# Designing a Minibinder against an RCK N-terminal Domain-Containing Protein

Target, RCK N-terminal domain-containing protein from Candidatus Magasanikbacteria: MFLLPVFNFFGKDKYRQKEVKASKYDVWVFGYHRIGWKVCEALTEKNIHFAVVDFDPDSISKLKHRGVPAYFGDASDVEFLEQLPLQKSKMVISTLPEEDDQKTLIKHIRKKTKKTIIIANLYHVESLAELYGAGANYVMMPHLLGGNWISNVIKEKPWTRRTFHTLKKDQNEEMKLRYTVGTHLE

Starting minibinder, the first incumbent: NQIETDLSMLFTMLRRFLRRFRRARRENTRRSKESVRRVAPLAVRLIRSIQEIVREDERRNNSDESRRIRREARRILRIALRIIAIVLRLVAR

A model of the two together, with the target as the first chain:
């Protein structure tokens, strides 16, 4: 706790994050690693203009190398969010793991517009009502979606080693795409 | 300068880390403590990356300005590692 003043004094103005010079995009994606890369794959396939916001510097570096517009920042920092023209976009998709970060993001956008479509995500069901209450248009629940998916396999496919070998093969091909989103060089 | 750019990112990460630590002290919940722990690996990775950049810069650049930047970076990295270690120890059970 007493170390906070040392860091604030030592680097406050000199190492303050510089102003973000953000372009306008049709879609903003917050978070990349877990489900964000699949979202980015779909956006790339449809030739939609999008940008990624992430807090992992490695993700930002890799995305920029592949020609994907990427911005480093803390989604819970309203000062940072103010520098992004989120309200001018058609859609904002959050794959952030922290529910409080998502509430901050959603409320920030909703103070400025009700037109932008906001998709959030949720791992803990008790916050579902809070995310919709903040102004999300849809809340992805990856565990529910995964459960629905495997339930359909159980009901519709033969219970054979061949069925799951095919599914494994399809999965392997899909996972190869995780590292090709936005690629302009090989 | 790349060292200074990366230091700026590190300070952003440390501010988030300490904000989450303050919240974990207030709430004292498993979720709030795990939120603190999630930032640490990102910060440590960036620290290691800056250390490598500083070593490379030392071999290639002998200006007085570069020497000052490298000295400041090394001090900041030592302090950052200390803060991370202390905070993680305080949230551990």
């Amino acid at each position: 706790m007493f170390l906070l003043p040392v860091f604030n004094f030592f680097g406050k103005d000199k190492y303050r994050q510089k102003e973000v010079k953000a372009s306008k995009y049709d879609v903003w994606v917050f978070g990349y690693h877990r489900i964000g890369w699949k979202v980015c794959e779909a956006l790339t396939e449809k030739n939609i203009h999008f940008a990624v916001v992430d807090f992992d510097p490695d993700s930002i570096s890799k995305l920029k190398h592949r020609g994907v517009p990427a911005y480093f920042g803390d989604a819970s920092d309203v000062e940072f969010l103010e520098q992004l023209p989120l309200q001018k976009s058609k859609m904002v998709i959050s794959t952030l793991p922290e529910e409080d970060d998502q509430k901050t993001l959603i409320k920030h956008i909703r103070k400025k517009t009700k037109k932008t479509i906001i998709i959030a995500n949720l791992y803990h069901v008790e916050s579902l009502a809070e995310l919709y209450g903040a102004g999300a248009n849809y809340v992805m629940m990856p565990h529910l979606l995964g459960g629905n998916w495997i339930s359909n396999v159980i009901k519709e496919k033969p219970w054979t080693r061949r069925t799951f070998h095919t599914l494994k093969k399809d999965q392997n091909e899909e996972m190869k795409l995780r590292y090709t989103v936005g690629t302009h060089l090989e | 300068n790349q060292i200074e750019t990366d230091l700026s990112m590190l300070f952003t990460m440390l501010r988030r880390f300490l904000r989450r630590f303050r919240r974990a002290r207030r709430e004292n919940t498993r979720r709030s403590k795990e939120s603190v722990r999630r930032v640490a690996p990102l910060a440590v990775r960036l620290i290691r990356s800056i250390q490598e950049i500083v070593r490379e810069d030392e071999r290639r650049n002998n200006s007085d300005e570069s020497r000052r930047i490298r000295r400041e970076a090394r001090r900041i990295l030592r302090i950052a590692l200390r803060i991370i270690a202390i905070v993680l120890r305080l949230v551990a059970r």

Every structure and every verdict on binding below was computed, the verdicts coming from a structure prediction model's score for each modelled interface; nothing was measured.

1. The first variant carried two swaps, L18M in the binder's first helix and S35M in its second. It was predicted to impair binding, so the starting design remained the incumbent. There, L18 had no steady contact with the target, while S35 hydrogen-bonded to the target's E98. In the variant, neither methionine could be placed with confidence. A likely contributor is the loss of a polar partner for E98, since methionine's side chain is oily, but the two swaps were not separated.

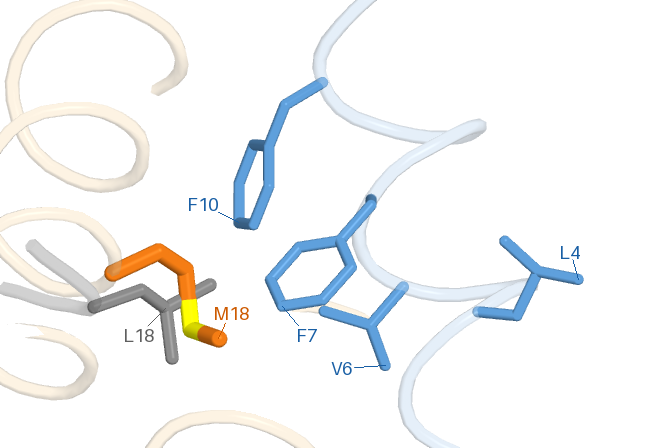
The L18M swap beside target residues L4, V6, F7 and F10, with the old side chain in gray, the new one orange and the target blue. Here and below, any dashes link polar atoms that lie close in one sampled model; the text goes by what most predictions agree on, which may be fewer bonds.

2. The next variant paired L7Q, in the first helix, with R75G, in the third. The calculation disfavored it heavily, and the incumbent stood. L7 had rested against the target's Y15, whereas R75 had no steady partner. The model gave no dependable position for either new residue, so their contacts cannot be compared. Exchanging an oily side chain for a polar one against Y15 may have hurt, though the glycine could also share the blame.

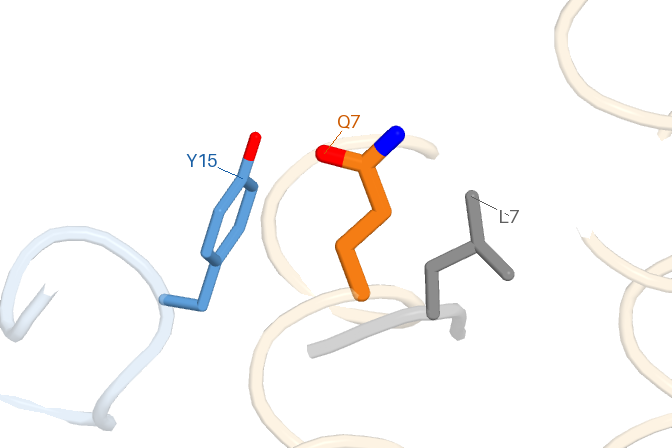
The L7Q swap beside target residue Y15.

3. Here R23A in the first helix was joined by E72K in the third. The variant was expected to be a weaker binder than the incumbent, which was kept. R23 had formed a salt bridge with the target's D100, and A23 had no steady contact at all. E72 had paired with the target's K14 and hydrogen-bonded to its Y15; K72 still lay against Y15 but now sat near K14. Binder L7 also lost its contact with Y15. The probable reason is charge: one attraction vanished and another became a repulsion.

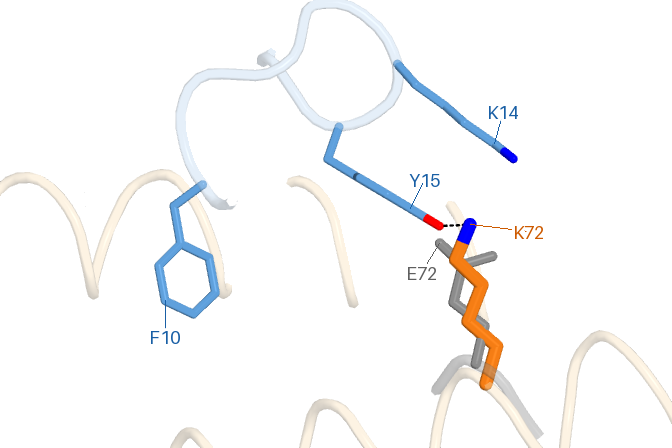
The E72K swap beside target residues F10, K14 and Y15.

4. This variant combined L7R in the first helix with I83D in the third. Its predicted effect was strongly negative, leaving the incumbent in place. L7 had packed against the target's Y15, and I83 had made no steady contact. Neither replacement settled into a reliable position in the model. Both swaps put a charge where an oily side chain had been, which plausibly suits this part of the binder poorly, but the pair does not show which one mattered more.

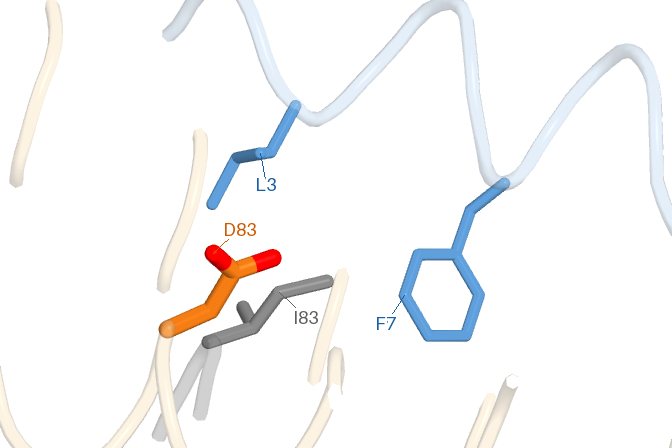
The I83D swap beside target residues L3 and F7, with the variant laid onto the earlier design's pose.

5. Two first-helix swaps came next, M13P and R20K. Together they were predicted to impair binding severely, and the incumbent was retained. M13 had nestled among the target's F55, P57 and F72, while R20 had formed salt bridges with E98 and D101. The model was unsure where both new side chains belonged. Lysine keeps arginine's positive charge, so the proline is the likelier culprit: it is a poor fit inside a helix, and it also removes methionine's longer oily chain.

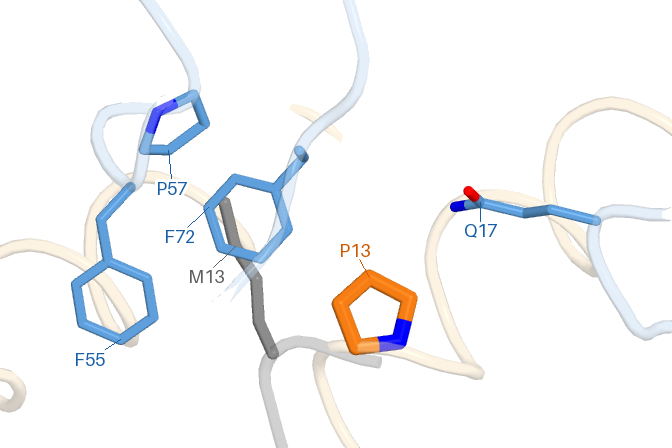
The M13P swap beside target residues Q17, F55, P57 and F72.

6. F11M in the first helix was tested with R31H in the second. The calculation put this variant far behind the incumbent, which carried on unchanged. F11 had packed against the target's F10 and Y15, and R31 had formed a salt bridge with E99. No trustworthy placement emerged for M11 or H31. Methionine is oily but lacks an aromatic ring, and that may matter beside two aromatic target residues; the weakened charge at position 31 is another possible cause.

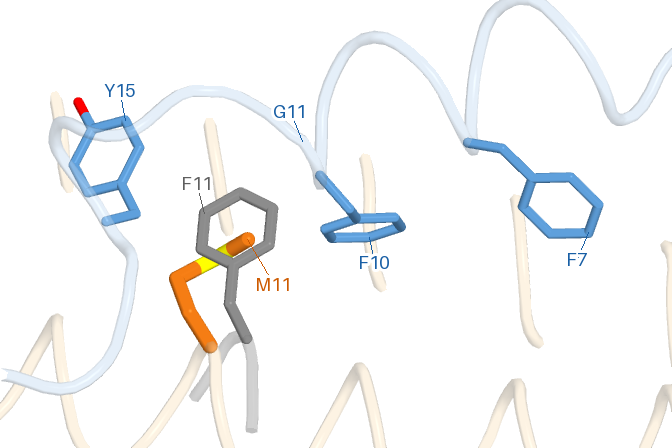
The F11M swap beside target residues F7, F10, G11 and Y15.

7. The variant with S8T in the first helix and R75E in the third was predicted to bind about as well as the incumbent, so nothing was carried forward. S8 had hydrogen-bonded to the backbone of the target's Y15 and touched that residue. T8 lost the hydrogen bond but lay against both Y15 and Q17. Position 75 had no steady target contact before or after, even with its charge reversed. The new contact with Q17 may have offset the lost hydrogen bond.

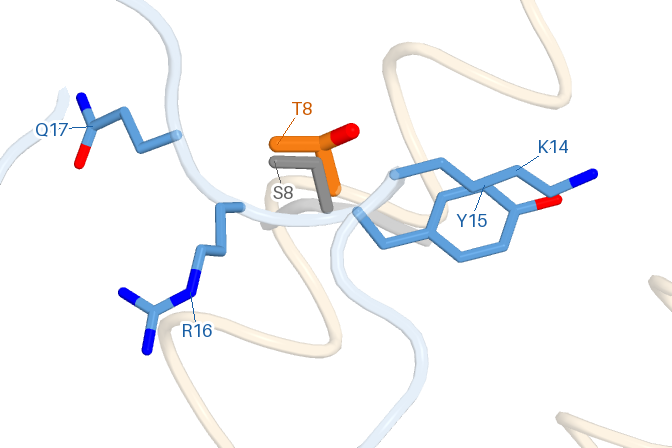
The S8T swap beside target residues K14, Y15, R16 and Q17.

8. S8T returned, this time with R45P in the second helix. The variant was expected to be a much weaker binder, and the incumbent kept its place. R45 had formed salt bridges with the target's D56 and D58; in the variant, the positions of both swapped residues were too uncertain to interpret. Because S8T had been tolerated in the previous pairing, suspicion falls on R45P, which removes a positive charge facing two acids and places a proline within a helix.

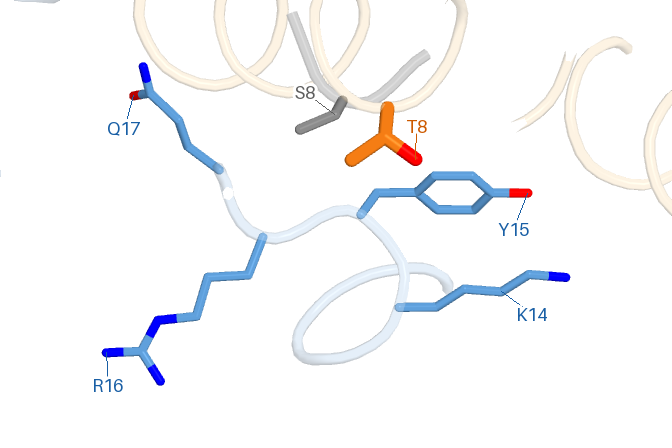
The S8T swap beside target residues K14, Y15, R16 and Q17, with the variant laid onto the earlier design's pose.

9. F21I in the first helix and E72I in the third made up the next variant. It was strongly disfavored by the calculation, and the incumbent remained. F21 had made no steady target contact, but E72 had paired with the target's K14 and hydrogen-bonded to Y15. Neither isoleucine was placed convincingly. An uncharged side chain cannot form a salt bridge with K14, which probably contributed, although the change at position 21 cannot be excluded.

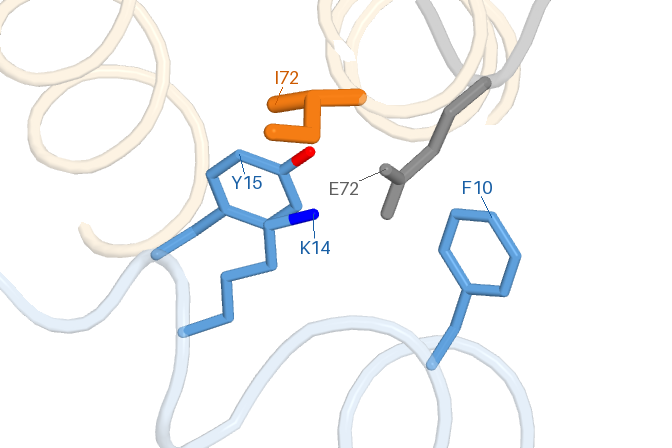
The E72I swap beside target residues F10, K14 and Y15, with the variant laid onto the earlier design's pose.

10. F11Y in the first helix was paired with A80S in the third. This variant was predicted to improve binding and became the new incumbent, with both swaps carried forward. Y11 kept the contacts with the target's F10 and Y15 and added F7 and R16, while S80 only grazed F9 and F10. Nearby, binder L10 reached F10, and binder R15 met F7 and formed a salt bridge with D77. Tyrosine retains the aromatic ring and adds a polar group, a plausible advantage in this mixed setting.

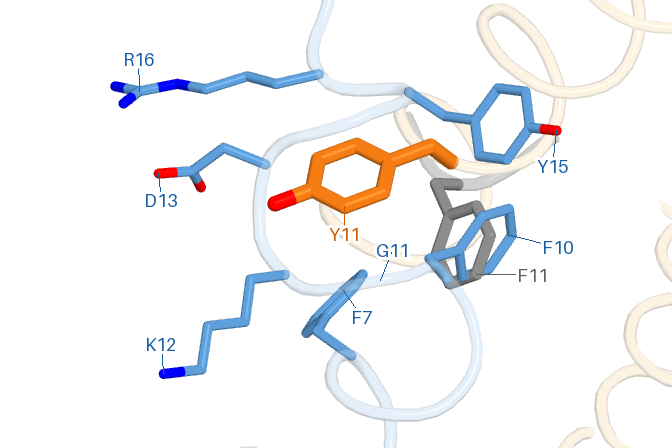
The F11Y swap beside target residues F7, F10, G11, K12, D13, Y15 and R16.

11. Against the new incumbent, T12V and R20Y were introduced together in the first helix. The predicted effect was strongly negative, and neither swap was kept. T12 had packed on the target's F72, and R20 had formed salt bridges with E98 and D101. The model could not assign V12 or Y20 a firm position. Tyrosine lacks the positive charge that had faced those two acids, a likely part of the loss, while the effect of T12V remains unresolved.

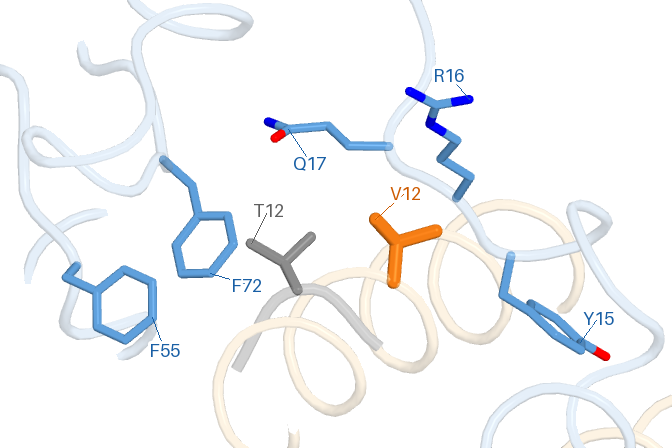
The T12V swap beside target residues Y15, R16, Q17, F55 and F72, with the variant laid onto the earlier design's pose.

12. S8N and F21Y, both in the first helix, formed the next variant. It was predicted to bind less well than the incumbent, which therefore stayed. N8 hydrogen-bonded to the backbone of the target's Y15 and R16, where S8 had bonded to Y15 alone while also packing on it. Y21 gained a contact with the target's L3 that F21 had lacked. On paper this looks like a fair exchange, so the contacts do not explain the decline.

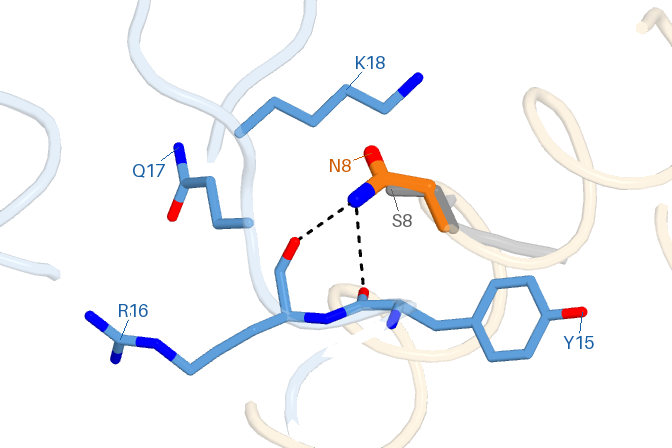
The S8N swap beside target residues Y15, R16, Q17 and K18.

13. The first helix then received M9Y and Y11H. The calculation found essentially no difference in binding, and the incumbent kept M9 and Y11. Y9 packed on the target's P57 and F72 just as M9 had, and H11 touched the same F7, F10, Y15 and R16 as Y11. Binder L14 also gained contact with F7. Histidine, like tyrosine, is both aromatic and polar, which may be why the exchange at position 11 was tolerated.

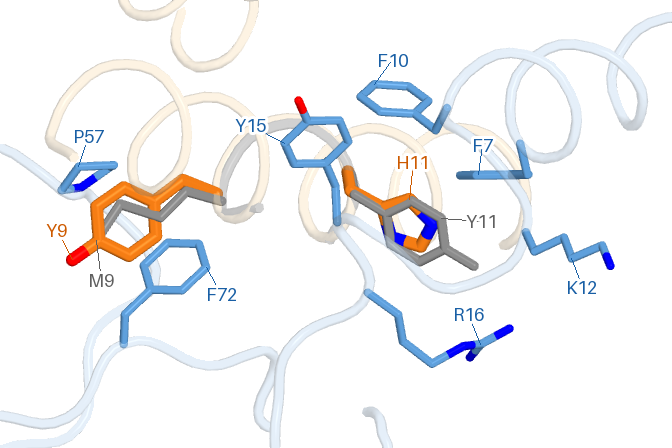
The Y11H and M9Y swaps beside target residues F7, F10, K12, Y15, R16, P57 and F72.

14. R15K in the first helix came with R38Q in the second. This variant was expected to be a weaker binder, so the incumbent was unchanged. K15 preserved the contact with the target's F7 and the salt bridge with D77, though it also lay near the positively charged R16. At position 38, the salt bridge with E98 disappeared and Q38 merely brushed that residue; binder S35 lost its hydrogen bond to E98 too. The loss of positive charge facing E98 is the likelier reason.

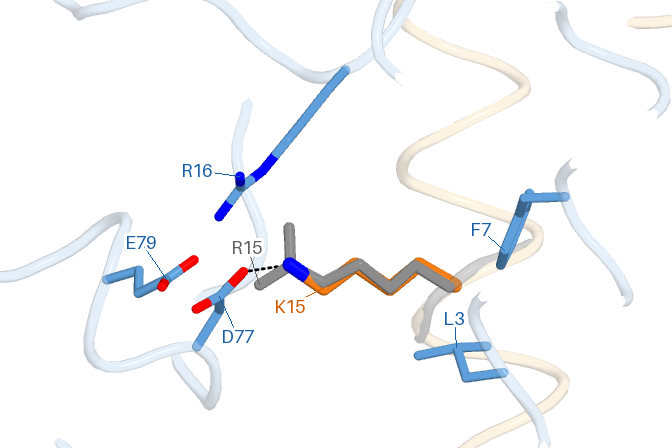
The R15K swap beside target residues L3, F7, R16, D77 and E79.

15. Two second-helix swaps followed, P41R and L46H. The variant was predicted to improve binding by a large margin and became the incumbent with both changes. R41, like P41, had no steady target contact, but H46 packed on the target's P57, which L46 had not reached. Elsewhere, binder E4 paired with K14 and R23 with E98, while R31 gave up E99 and moved against H124. Removing a proline from within a helix may have helped, but the pair does not isolate that effect.

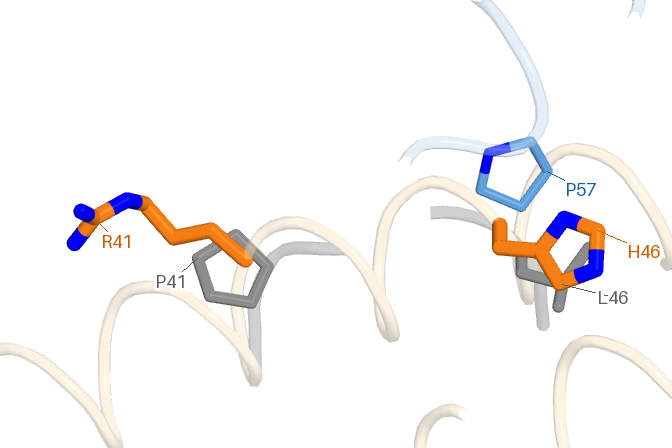
The L46H and P41R swaps beside target residue P57.

16. Tyrosine was then placed at two positions, through S35Y in the second helix and I76Y in the third. The variant was disfavored by the calculation, and the incumbent remained. Y35 rested on the target's E98 but lost the serine's hydrogen bond. I76 had touched F9, F10 and Y15, whereas Y76 kept only Y15. Binder E4 lost its packing on Y15, and L10 and L14 both came away from F10. The bulk of tyrosine may have disturbed the fit.

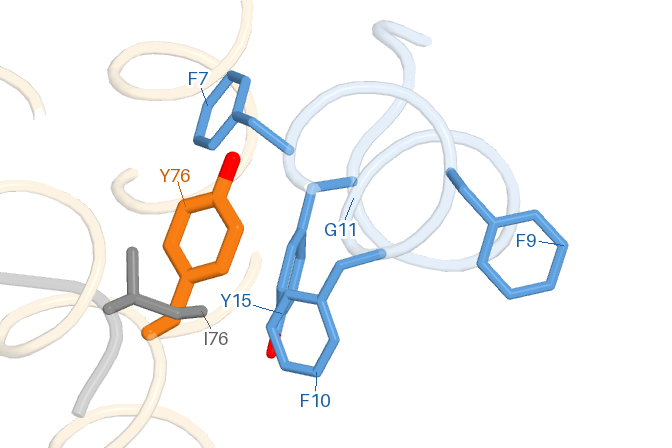
The I76Y swap beside target residues F7, F9, F10, G11 and Y15.

17. R16K in the first helix was combined with I79G in the third. The predicted effect was positive, and the variant became the incumbent with both swaps. K16 reproduced its predecessor's contacts, packing on the target's F55 and D74 and forming salt bridges with D74 and D101, as its retained positive charge allows. G79 only skimmed F9, where I79 had packed. Binder R31 regained its salt bridge with E99. These modest shifts do not fully account for the gain.

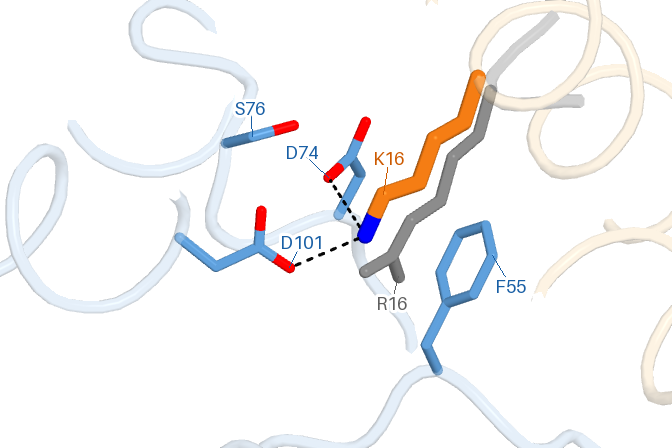
The R16K swap beside target residues F55, D74, S76 and D101.

18. G79P and I86P, both in the third helix, were tried together. The variant was predicted to perform on a par with the incumbent, which was kept. P79 packed on the target's F9 more fully than G79 had, and binder F17 gained L3. Against that, position 86 lost its contact with F2, and binder R23 lost its salt bridge with E98. Gains and losses of contact may roughly have cancelled.

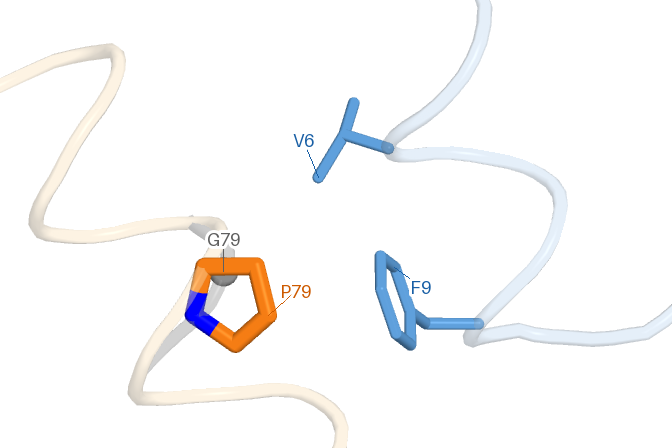
The G79P swap beside target residues V6 and F9.

The overall best was therefore the variant from trial 17, predicted to bind far better than the start and differing from it by F11Y, R16K, P41R, L46H, I79G and A80S: NQIETDLSMLYTMLRKFLRRFRRARRENTRRSKESVRRVARLAVRHIRSIQEIVREDERRNNSDESRRIRREARRILRGSLRIIAIVLRLVAR

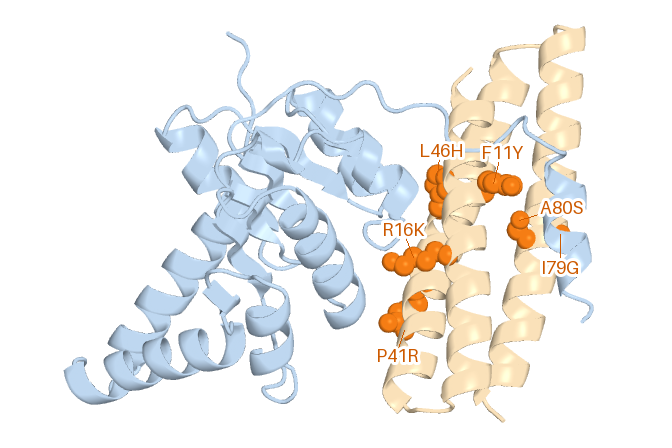
The whole final complex, with the target pale blue, the binder pale orange and the side chains that differ from the start shown as orange spheres.

What this target wants from a binder, as far as the predictions show, is an oily and aromatic first helix flanked by well-placed charges. Since every variant changed two residues, each lesson is a tendency rather than a proof.

Along the first helix, the predictions favor an oily residue at position 7, against the target's Y15, and a polar aromatic at position 11, among F7, F10, Y15 and R16. Tyrosine served there and histidine was tolerated, while methionine appeared only in a much weaker variant. M9 and M13 cover P57 and F72, with M13 also reaching F55; tyrosine was tolerated at position 9.

The target's acidic residues D74, E98, E99, D100 and D101 call for positive charge. Binder positions 16, 19, 20, 23, 31 and 38 face them, and lysine served as well as arginine at position 16. R45 plays a similar part opposite D56. Variants that removed the charge at 20, 23, 38 or 45 were all predicted to be weaker, though never in isolation. S35 is best left as a small polar partner for E98, since both methionine and tyrosine appeared there in weaker variants.

In the third helix, an acid at position 72 suits the target's K14 and Y15, and I76 suits F9, F10 and Y15. The predictions advise against lysine or isoleucine at 72, against charge at 7, and against proline at 13 or 45. Proline was tolerated at 79 and 86, so that caution applies to the first two helices rather than to every position.